# Minibinder mutants against a RelE/ParE family toxin

The target is a type II toxin-antitoxin system RelE/ParE family toxin from Desulfovibrionaceae.

Target sequence: MSPRSPLIIHWTEAAAKDMDGITDYLFGEGLAFDAVEDYVKRIYSAPHHLATLPGAGKPGRVPSTREWLVKDTPYALIYRVLADRVQILRVMHGSHQFPEQ

Starting minibinder: MSQNEFKWAILRGILKKSVRMYEKAPEEEKELLLKHVEIFKKAIETSETAEEAYEKLRNNKEFIEILKKALNLKDPKMRKFAKLFLEELKK

A model of the two together, with the target as the first chain:
């Protein structure tokens, strides 16, 4: 009943490991550290919108999940909405990382 | 808080890449890369912020010399990574 309180953003261990893999991949492609930092910053910043508008993503391919494309990147957040938080479950490249598993 | 989280992700990604380089390296290069990984892990483990970890690495003369030696590793991707990391630490 209180005015809108932003939901807590919770990065699961799996999502954190996804970010480690993405960062490793980008360094392996030879991107400058500034470019890698820009991608990573965009991904970590994207959930702030979901804290106040958790329904913004589309229904996910996995039941009870939602998907949010991170602007200006090929990556999507896979998340779910709980009573007190938005839980970031995975960070997936939009081509082959999620539906093939 | 939130500004440090993406910098920690970058440092963890660098560490993961460094561990893979160590695992794939020829035997004669493994000692150098193991030392690199050990110093890097210690900087991460002993720091409260990612900026603190970067400062520890930037100011560690042994670590900088290891990166300079890594410019001569056999794998050209490893050499490029070392060059980029040295440039990052100069900032």
């Amino acid at each position: 009943m209180s005015p809108r309180s932003p939901l807590i953003i919770h990065w699961t261990e799996a999502a954190a490991k996804d970010m480690d893999g993405i960062t490793d991949y980008l360094f392996g492609e030879g991107l400058a550290f500034d470019a890698v930092e820009d991608y990573v910053k965009r991904i970590y910043s994207a959930p702030h919108h979901l804290a106040t508008l958790p329904g913004a993503g589309k229904p996910g391919r996995v039941p009870s999940t939602r998907e949010w494309l991170v602007k200006d990147t090929p990556y999507a957040l896979i998340y779910r909405v709980l009573a007190d938080r938005v839980q970031i479950l995975r960070v997936m490249h939009g081509s082959h990382q999620f539906p093939e598993q | 808080m939130s500004q440090n989280e993406f910098k920690w992700a970058i440092l963890r990604g660098i560490l993961k890449k460094s561990v893979r380089m160590y695992e794939k390296a020829p035997e004669e290069e493994k000692e150098l890369l193991l030392k690199h990984v050990e110093i890097f892990k210690k900087a991460i483990e002993t720091s409260e912020t990612a900026e603190e970890a970067y400062e520890k690495l930037r100011n560690n003369k042994e670590f900088i010399e290891i990166l300079k030696k890594a410019l001569n590793l056999k794998d050209p991707k490893m050499r490029k990574f070392a060059k980029l990391f040295l440039e990052e630490l100069k900032k």

All structures and outcomes here come from computing and comparing models of the interface, not from measurement.

## 1. G13Y

G13, in binder helix 1, only grazes target D20, T23, D24 and F27. The G13Y mutant is predicted to keep the binding strength of its parent, the starting design, and is set aside. The tyrosine rests against all four residues and hydrogen bonds to D24. Nearby contacts rearrange, with binder I10 leaving target F27 and E37 for F33, so gains and losses may cancel.

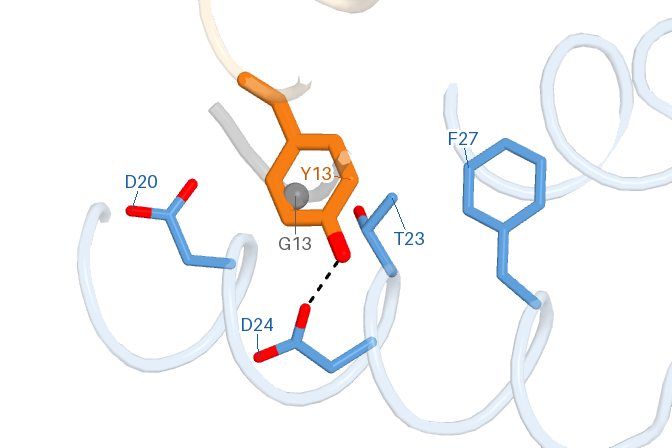
G13Y, with the old side chain in gray, the new one in orange and target D20, T23, D24 and F27 in blue. Here and below, any dashes link polar atoms that lie close in one sampled model; the text counts only contacts that most of the models share.

## 2. K16Y

Binder K16, a turn further along helix 1, makes scant contact with target D20, G21 and D24. The computed verdict on K16Y is unchanged binding, and the lysine stays. The tyrosine lies against D20 and D24 and hydrogen bonds to D20. That bond may merely compensate for removing a positive charge near two acidic side chains.

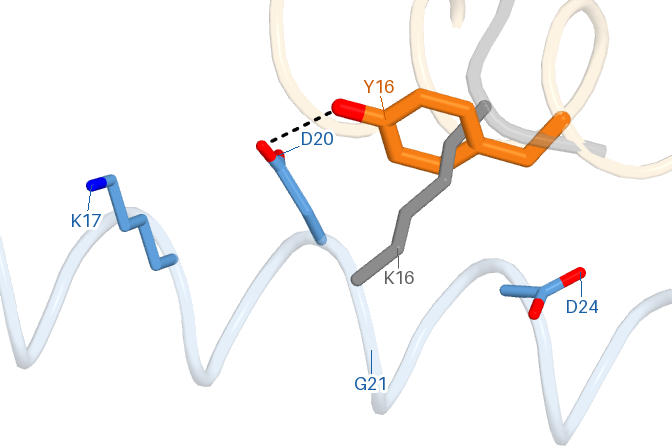
K16Y on the binder, beside target K17, D20, G21 and D24.

## 3. I10T

I10, in binder helix 1, sits against target F27, E37 and V40. The models give I10T tighter binding to the target, and this mutant becomes the parent. Of those three residues, threonine touches only E37, while binder K17 gains contact with target F27. A smaller, polar side chain may be easier to accommodate beside the glutamate in this parent, but the contacts offer no clear explanation.

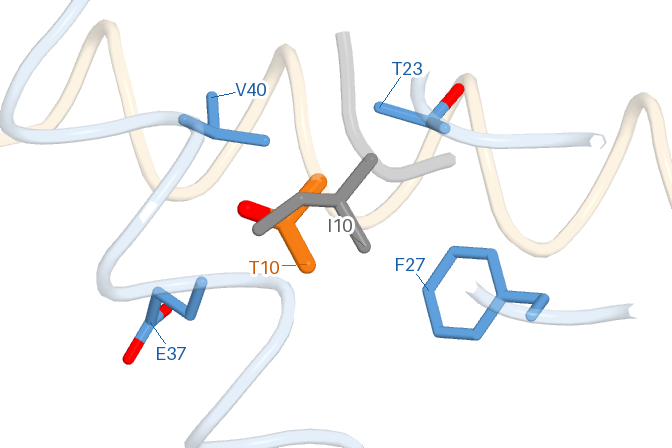
I10T, shown with target T23, F27, E37 and V40.

## 4. F6I

Binder F6, early in helix 1, lies across target E37, V40 and K41. In this parent, F6I is predicted to reduce binding, so the phenylalanine stays. Isoleucine retains only the K41 contact, and binder T10 loses touch with target E37. The shorter side chain seems unable to cover the same surface as the helix sits here.

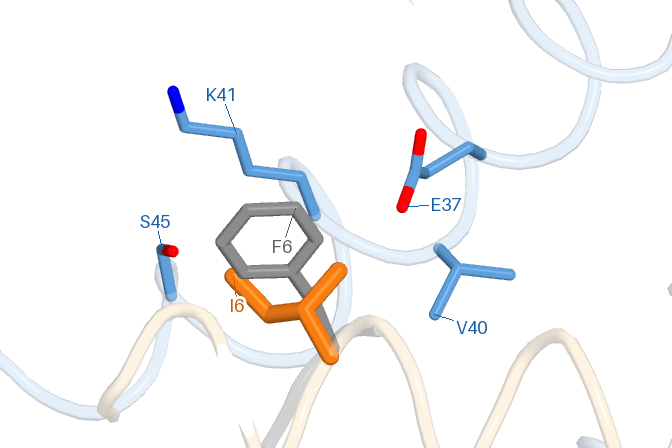
F6I, shown with target E37, V40, K41 and S45.

## 5. K17F

K17, in binder helix 1, forms a salt bridge with target D24 and touches F27. With K17F, the modelled interaction gains strength over the parent, and the mutation is carried forward. The ring lies on target D24, F27 and G28. Binder K16 and K77 also reach target G21 and G28 respectively, and binder K80 hydrogen bonds to the backbone of target G30. Glycine leaves a helix surface open, and covering G28 with a flat ring plausibly outweighs the lost salt bridge.

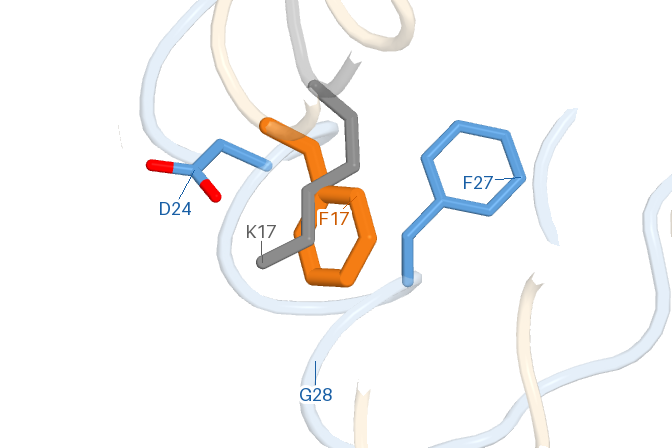
K17F, next to target D24, F27 and G28.

## 6. F6W

Binder F6 still contacts target E37, V40 and K41, and F6W enlarges its ring. The predicted verdict is reduced binding, and the mutation is dropped. Tryptophan keeps those contacts and adds target Y44, but binder K7 loses its salt bridge to target E37, and binder E88 comes close to that same negative charge. The extra bulk may cost more around E37 than the added packing returns.

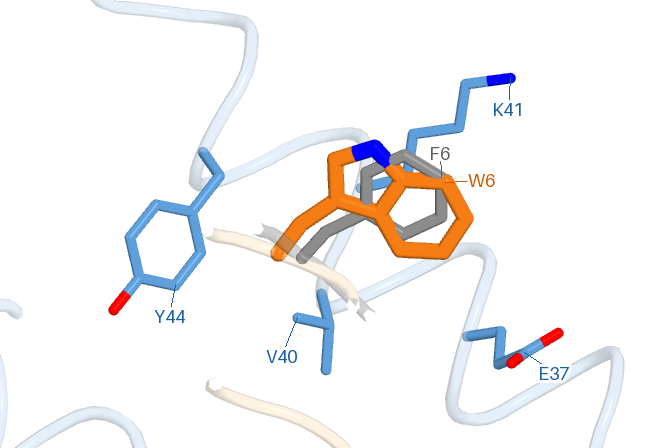
F6W, shown with target E37, V40, K41 and Y44.

## 7. F6I

F6I again replaces the binder ring that meets target E37, V40 and K41, now in a parent carrying K17F. The computed result is tighter binding, and this mutant becomes the parent. Isoleucine holds all three contacts, binder T10 regains target E37, and binder M1 takes over from E5 against target Y44. Only K17F distinguishes this from mutant 4, so F17 probably seats the helix in a way that suits the smaller residue.

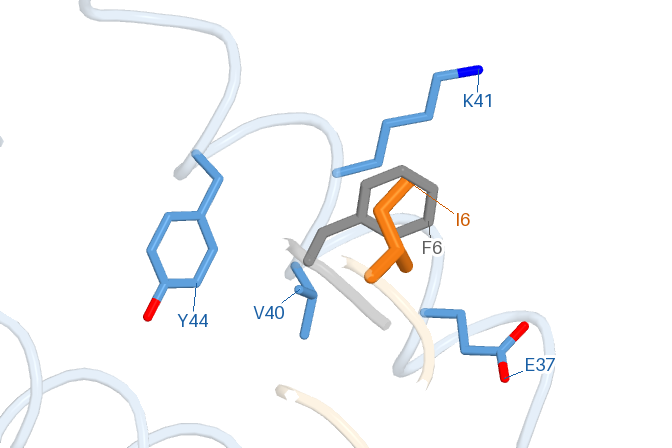
F6I, beside target E37, V40, K41 and Y44.

## 8. F17S

Binder F17 covers target D24, F27 and G28. Replacing it with serine, F17S, is predicted to reduce binding sharply, and F17 is retained. Serine hydrogen bonds to both the side chain and backbone of D24, but the ring's packing is gone. Binder T10 also loses target F27, and binder K77 loses target G28. Together with mutant 5, this suggests that covering the patch matters more than polar bonds to D24.

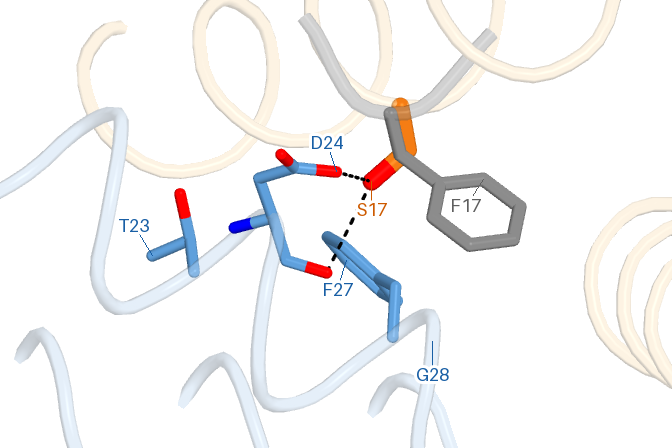
F17S, shown with target T23, D24, F27 and G28.

## 9. I14A

I14, in binder helix 1, contacts the target's aromatic pair, F27 and F33. The predicted interaction of the I14A mutant gains strength over the parent, and the mutation is kept. Alanine still touches both rings. Binder A9 now reaches target V40 and binder T10 reaches target F33 and V36, although binder L84 slips off F33. Removing bulk likely lets helix 1 settle closer to the target.

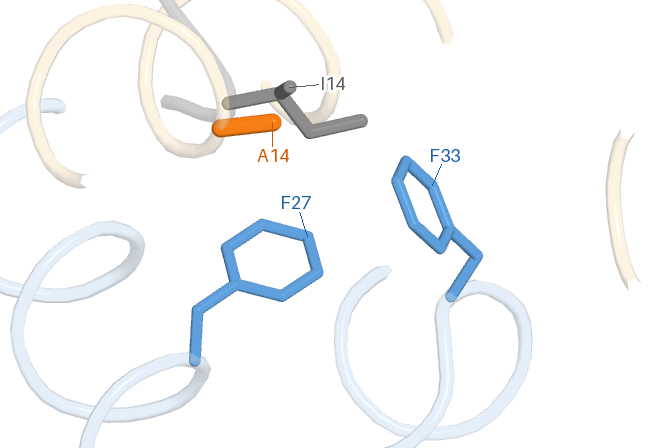
I14A, next to target F27 and F33.

## 10. L84R

L84, in binder helix 5, touches target A32. The modelled verdict on L84R is unchanged binding, so the leucine stays. Arginine extends along target L31, A32 and F33 and hydrogen bonds to the backbone of G30. The cost of ordering a long, charged side chain may offset its broader contact with this loop.

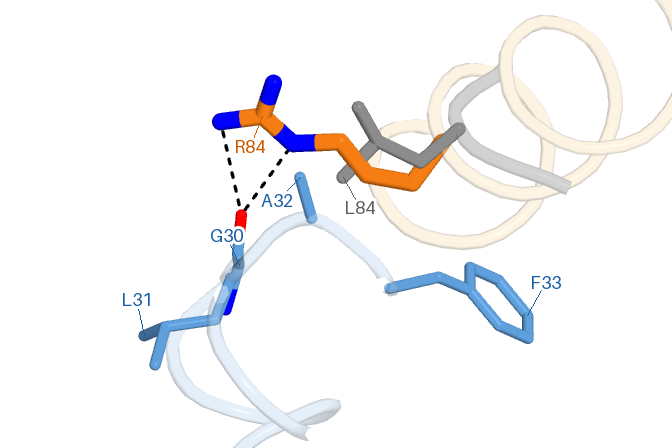
L84R, shown with target G30, L31, A32 and F33.

## 11. F81K

Binder F81, also in helix 5, rests against target F27 and F33. Computed binding is essentially unaltered by F81K, which is not adopted. Lysine keeps the F27 contact and gives up F33, while binder A9 and G13 gain backbone hydrogen bonds to target T23. Those bonds may compensate, or the ring may contribute little that the hydrocarbon stem of lysine cannot.

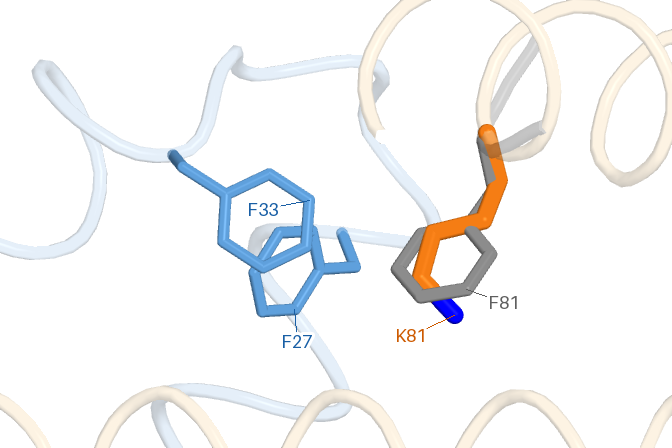
F81K, beside target F27 and F33.

## 12. K7R

K7, in binder helix 1, forms a salt bridge with target E37. In this parent, K7R is not expected to alter binding, and the lysine remains. Arginine makes the same bridge and no other contact changes, consistent with the two positive side chains being interchangeable here.

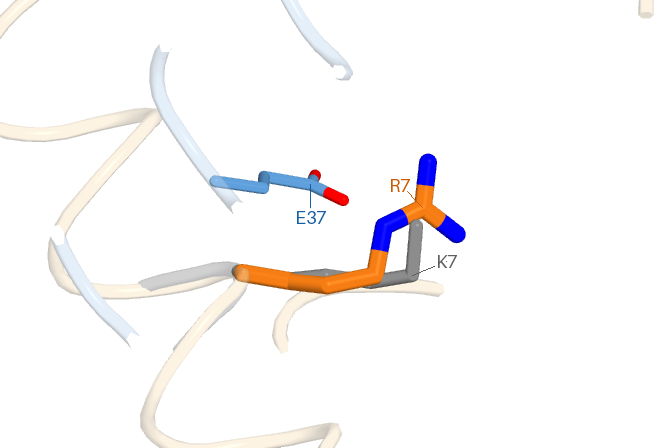
K7R, shown with target E37.

## 13. T10I

Binder T10 now touches target F27, F33, V36 and E37, and T10I restores the starting residue. The mutant's predicted interaction keeps the strength of the parent, which retains threonine. Isoleucine holds all but V36. Binder Q3 gains a hydrogen bond to target E37 as the K7 bridge disappears, and binder A9 and Y54 lose target V40 and F33 respectively. The advantage of threonine in mutant 3 apparently depends on its surroundings, which have since changed at binder positions 6, 14 and 17.

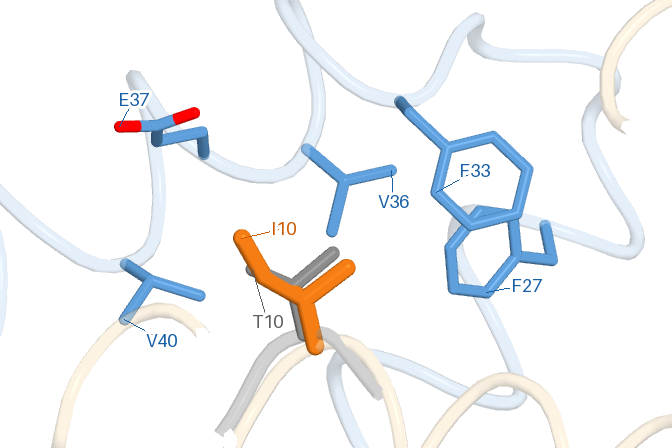
T10I, shown with target F27, F33, V36, E37 and V40.

## 14. M1W

M1, in the loop at the binder's N terminus, leans on target Y44. The computed verdict on M1W is unchanged binding, and the mutation is left out. Tryptophan meets the same tyrosine without finding another partner. A chain end may be too mobile to profit from a larger side chain.

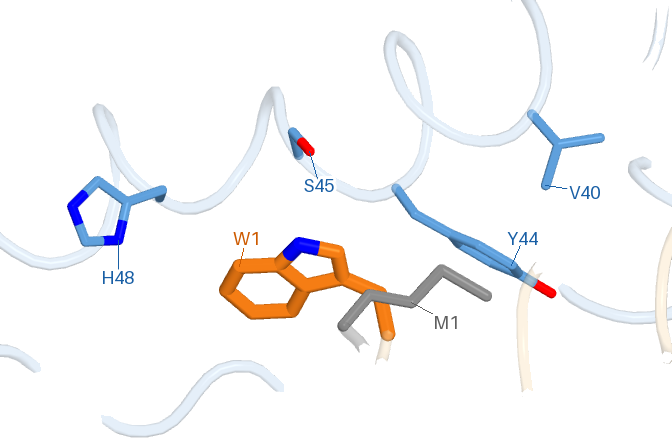
M1W, near target V40, Y44, S45 and H48.

## 15. F81Y

F81Y adds a hydroxyl to the binder ring that contacts target F27 and F33. The models give about the same binding, and the parent keeps F81. Tyrosine leaves F33 and only brushes F27. As with lysine at this position, contact is lost at no evident cost, suggesting that F81 has a supporting role.

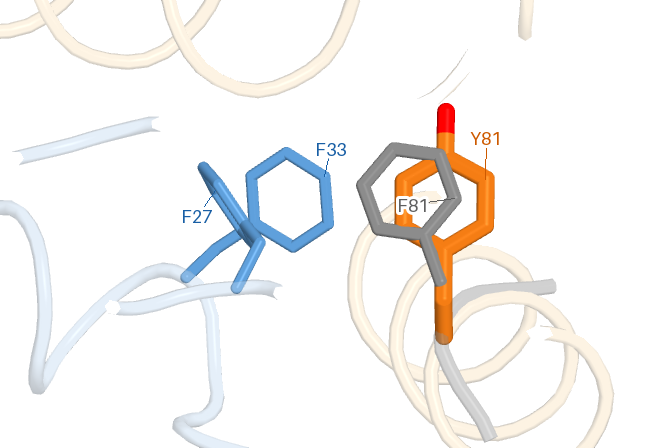
F81Y, next to target F27 and F33.

## 16. K16I

Binder K16 now lies along target D20, G21 and D24. In this parent, K16I does not alter predicted binding and is set aside. Isoleucine touches both aspartates but misses G21, and binder T10 loses target F33. Despite the acidic surroundings, the positive charge at binder position 16 appears dispensable.

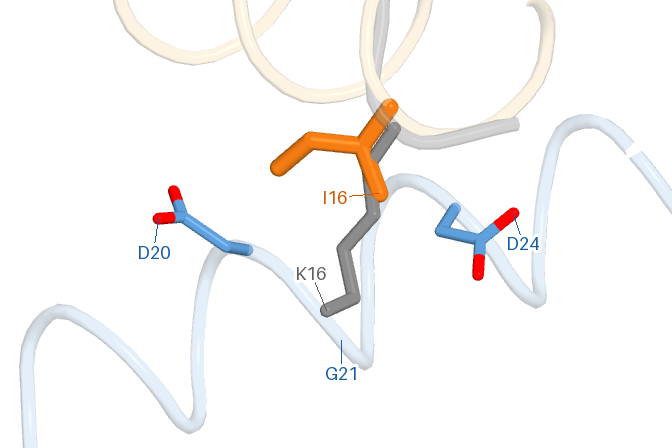
K16I, shown with target D20, G21 and D24.

## 17. K7L

K7L removes the charge with which binder K7 pairs with target E37. The modelled interaction keeps the strength of the parent, and the lysine stays. Leucine rests against E37, and binder A9 gains a backbone hydrogen bond to target T23. The bridge seems replaceable, so its loss alone is unlikely to explain the F6W result.

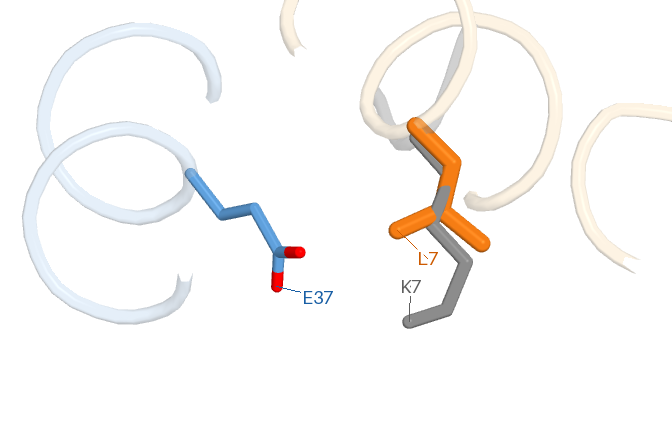
K7L, beside target E37.

## 18. I6M

Binder I6 contacts target E37, V40 and K41. The predicted verdict on I6M is unchanged binding, and isoleucine is retained. Methionine keeps V40 and K41 and trades E37 for Y44, while binder M1 reaches target W11. A flexible hydrophobic chain of similar size probably covers this patch about equally well.

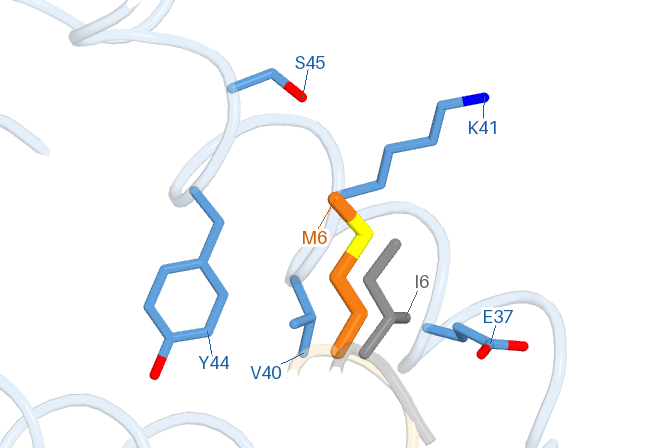
I6M, shown with target E37, V40, K41, Y44 and S45.

## 19. K16R

K16R keeps the positive charge where binder K16 meets target D20, G21 and D24. Computed binding is unaltered, and the parent stands. Arginine touches both aspartates and forms a salt bridge with D24, but leaves G21. An ion pair competing with water may add little, in keeping with the neutral results for tyrosine and isoleucine here.

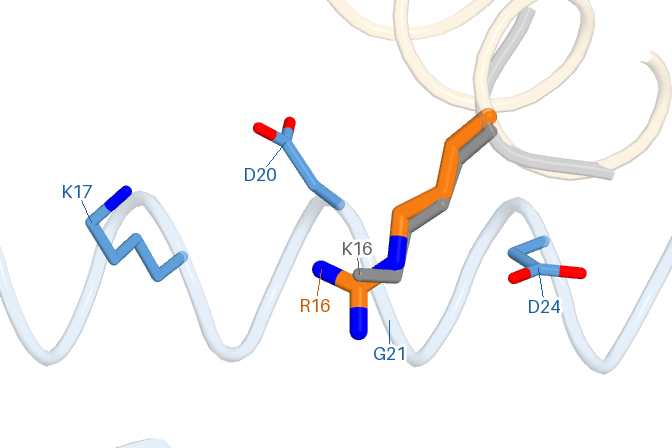
K16R on the binder, beside target K17, D20, G21 and D24.

## The final design and what the predictions favor

The best design is mutant 9, which carries F6I, I10T, I14A and K17F. It is predicted to bind far better than the starting design, and its interface is modelled with confidence.

Final sequence: MSQNEIKWATLRGALKFSVRMYEKAPEEEKELLLKHVEIFKKAIETSETAEEAYEKLRNNKEFIEILKKALNLKDPKMRKFAKLFLEELKK

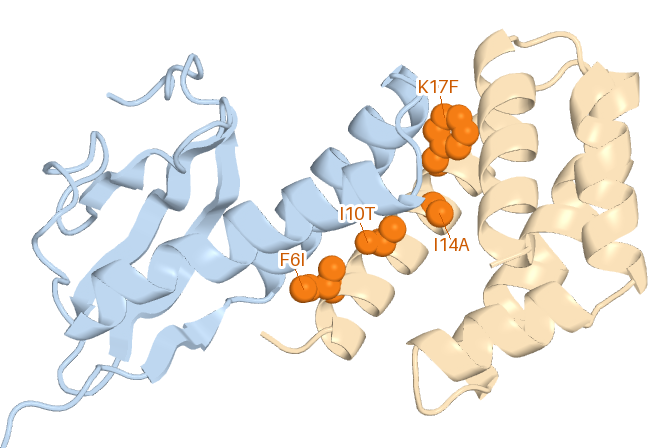
The final complex, with the target in pale blue, the binder in pale orange and the side chains that differ from the start as orange spheres.

The predictions favor a binder helix lying close against the target's helical surface between D20 and Y44, centred on F27 and F33. The clearest preference is at binder position 17, where phenylalanine covers target D24, F27 and G28 and ranks above lysine and far above serine. At binder position 14, which faces the two target rings, a small alanine is favored over isoleucine.

Binder positions 6 and 10 depend on context and are worth comparing afresh whenever the helix changes. With F17 present, position 6 favors a medium hydrophobic residue, isoleucine or methionine, against target V40 and K41. With lysine at 17, phenylalanine does better than isoleucine. Threonine suits position 10, although isoleucine matches it in the final background.

Around this core, binder K7 pairs with target E37, and binder R12 and R20 with target D20 and D24, while helix 5 covers the target's G30 to A32 loop and F33. The two arginines are untested. Binder positions 1, 7, 13, 16, 81 and 84 tolerate the mutations tried without predicted gain, even when these add hydrogen bonds or a salt bridge. The predictions argue against tryptophan at binder position 6, isoleucine's bulk at 14 and, most strongly, trading the ring at 17 for a small polar side chain.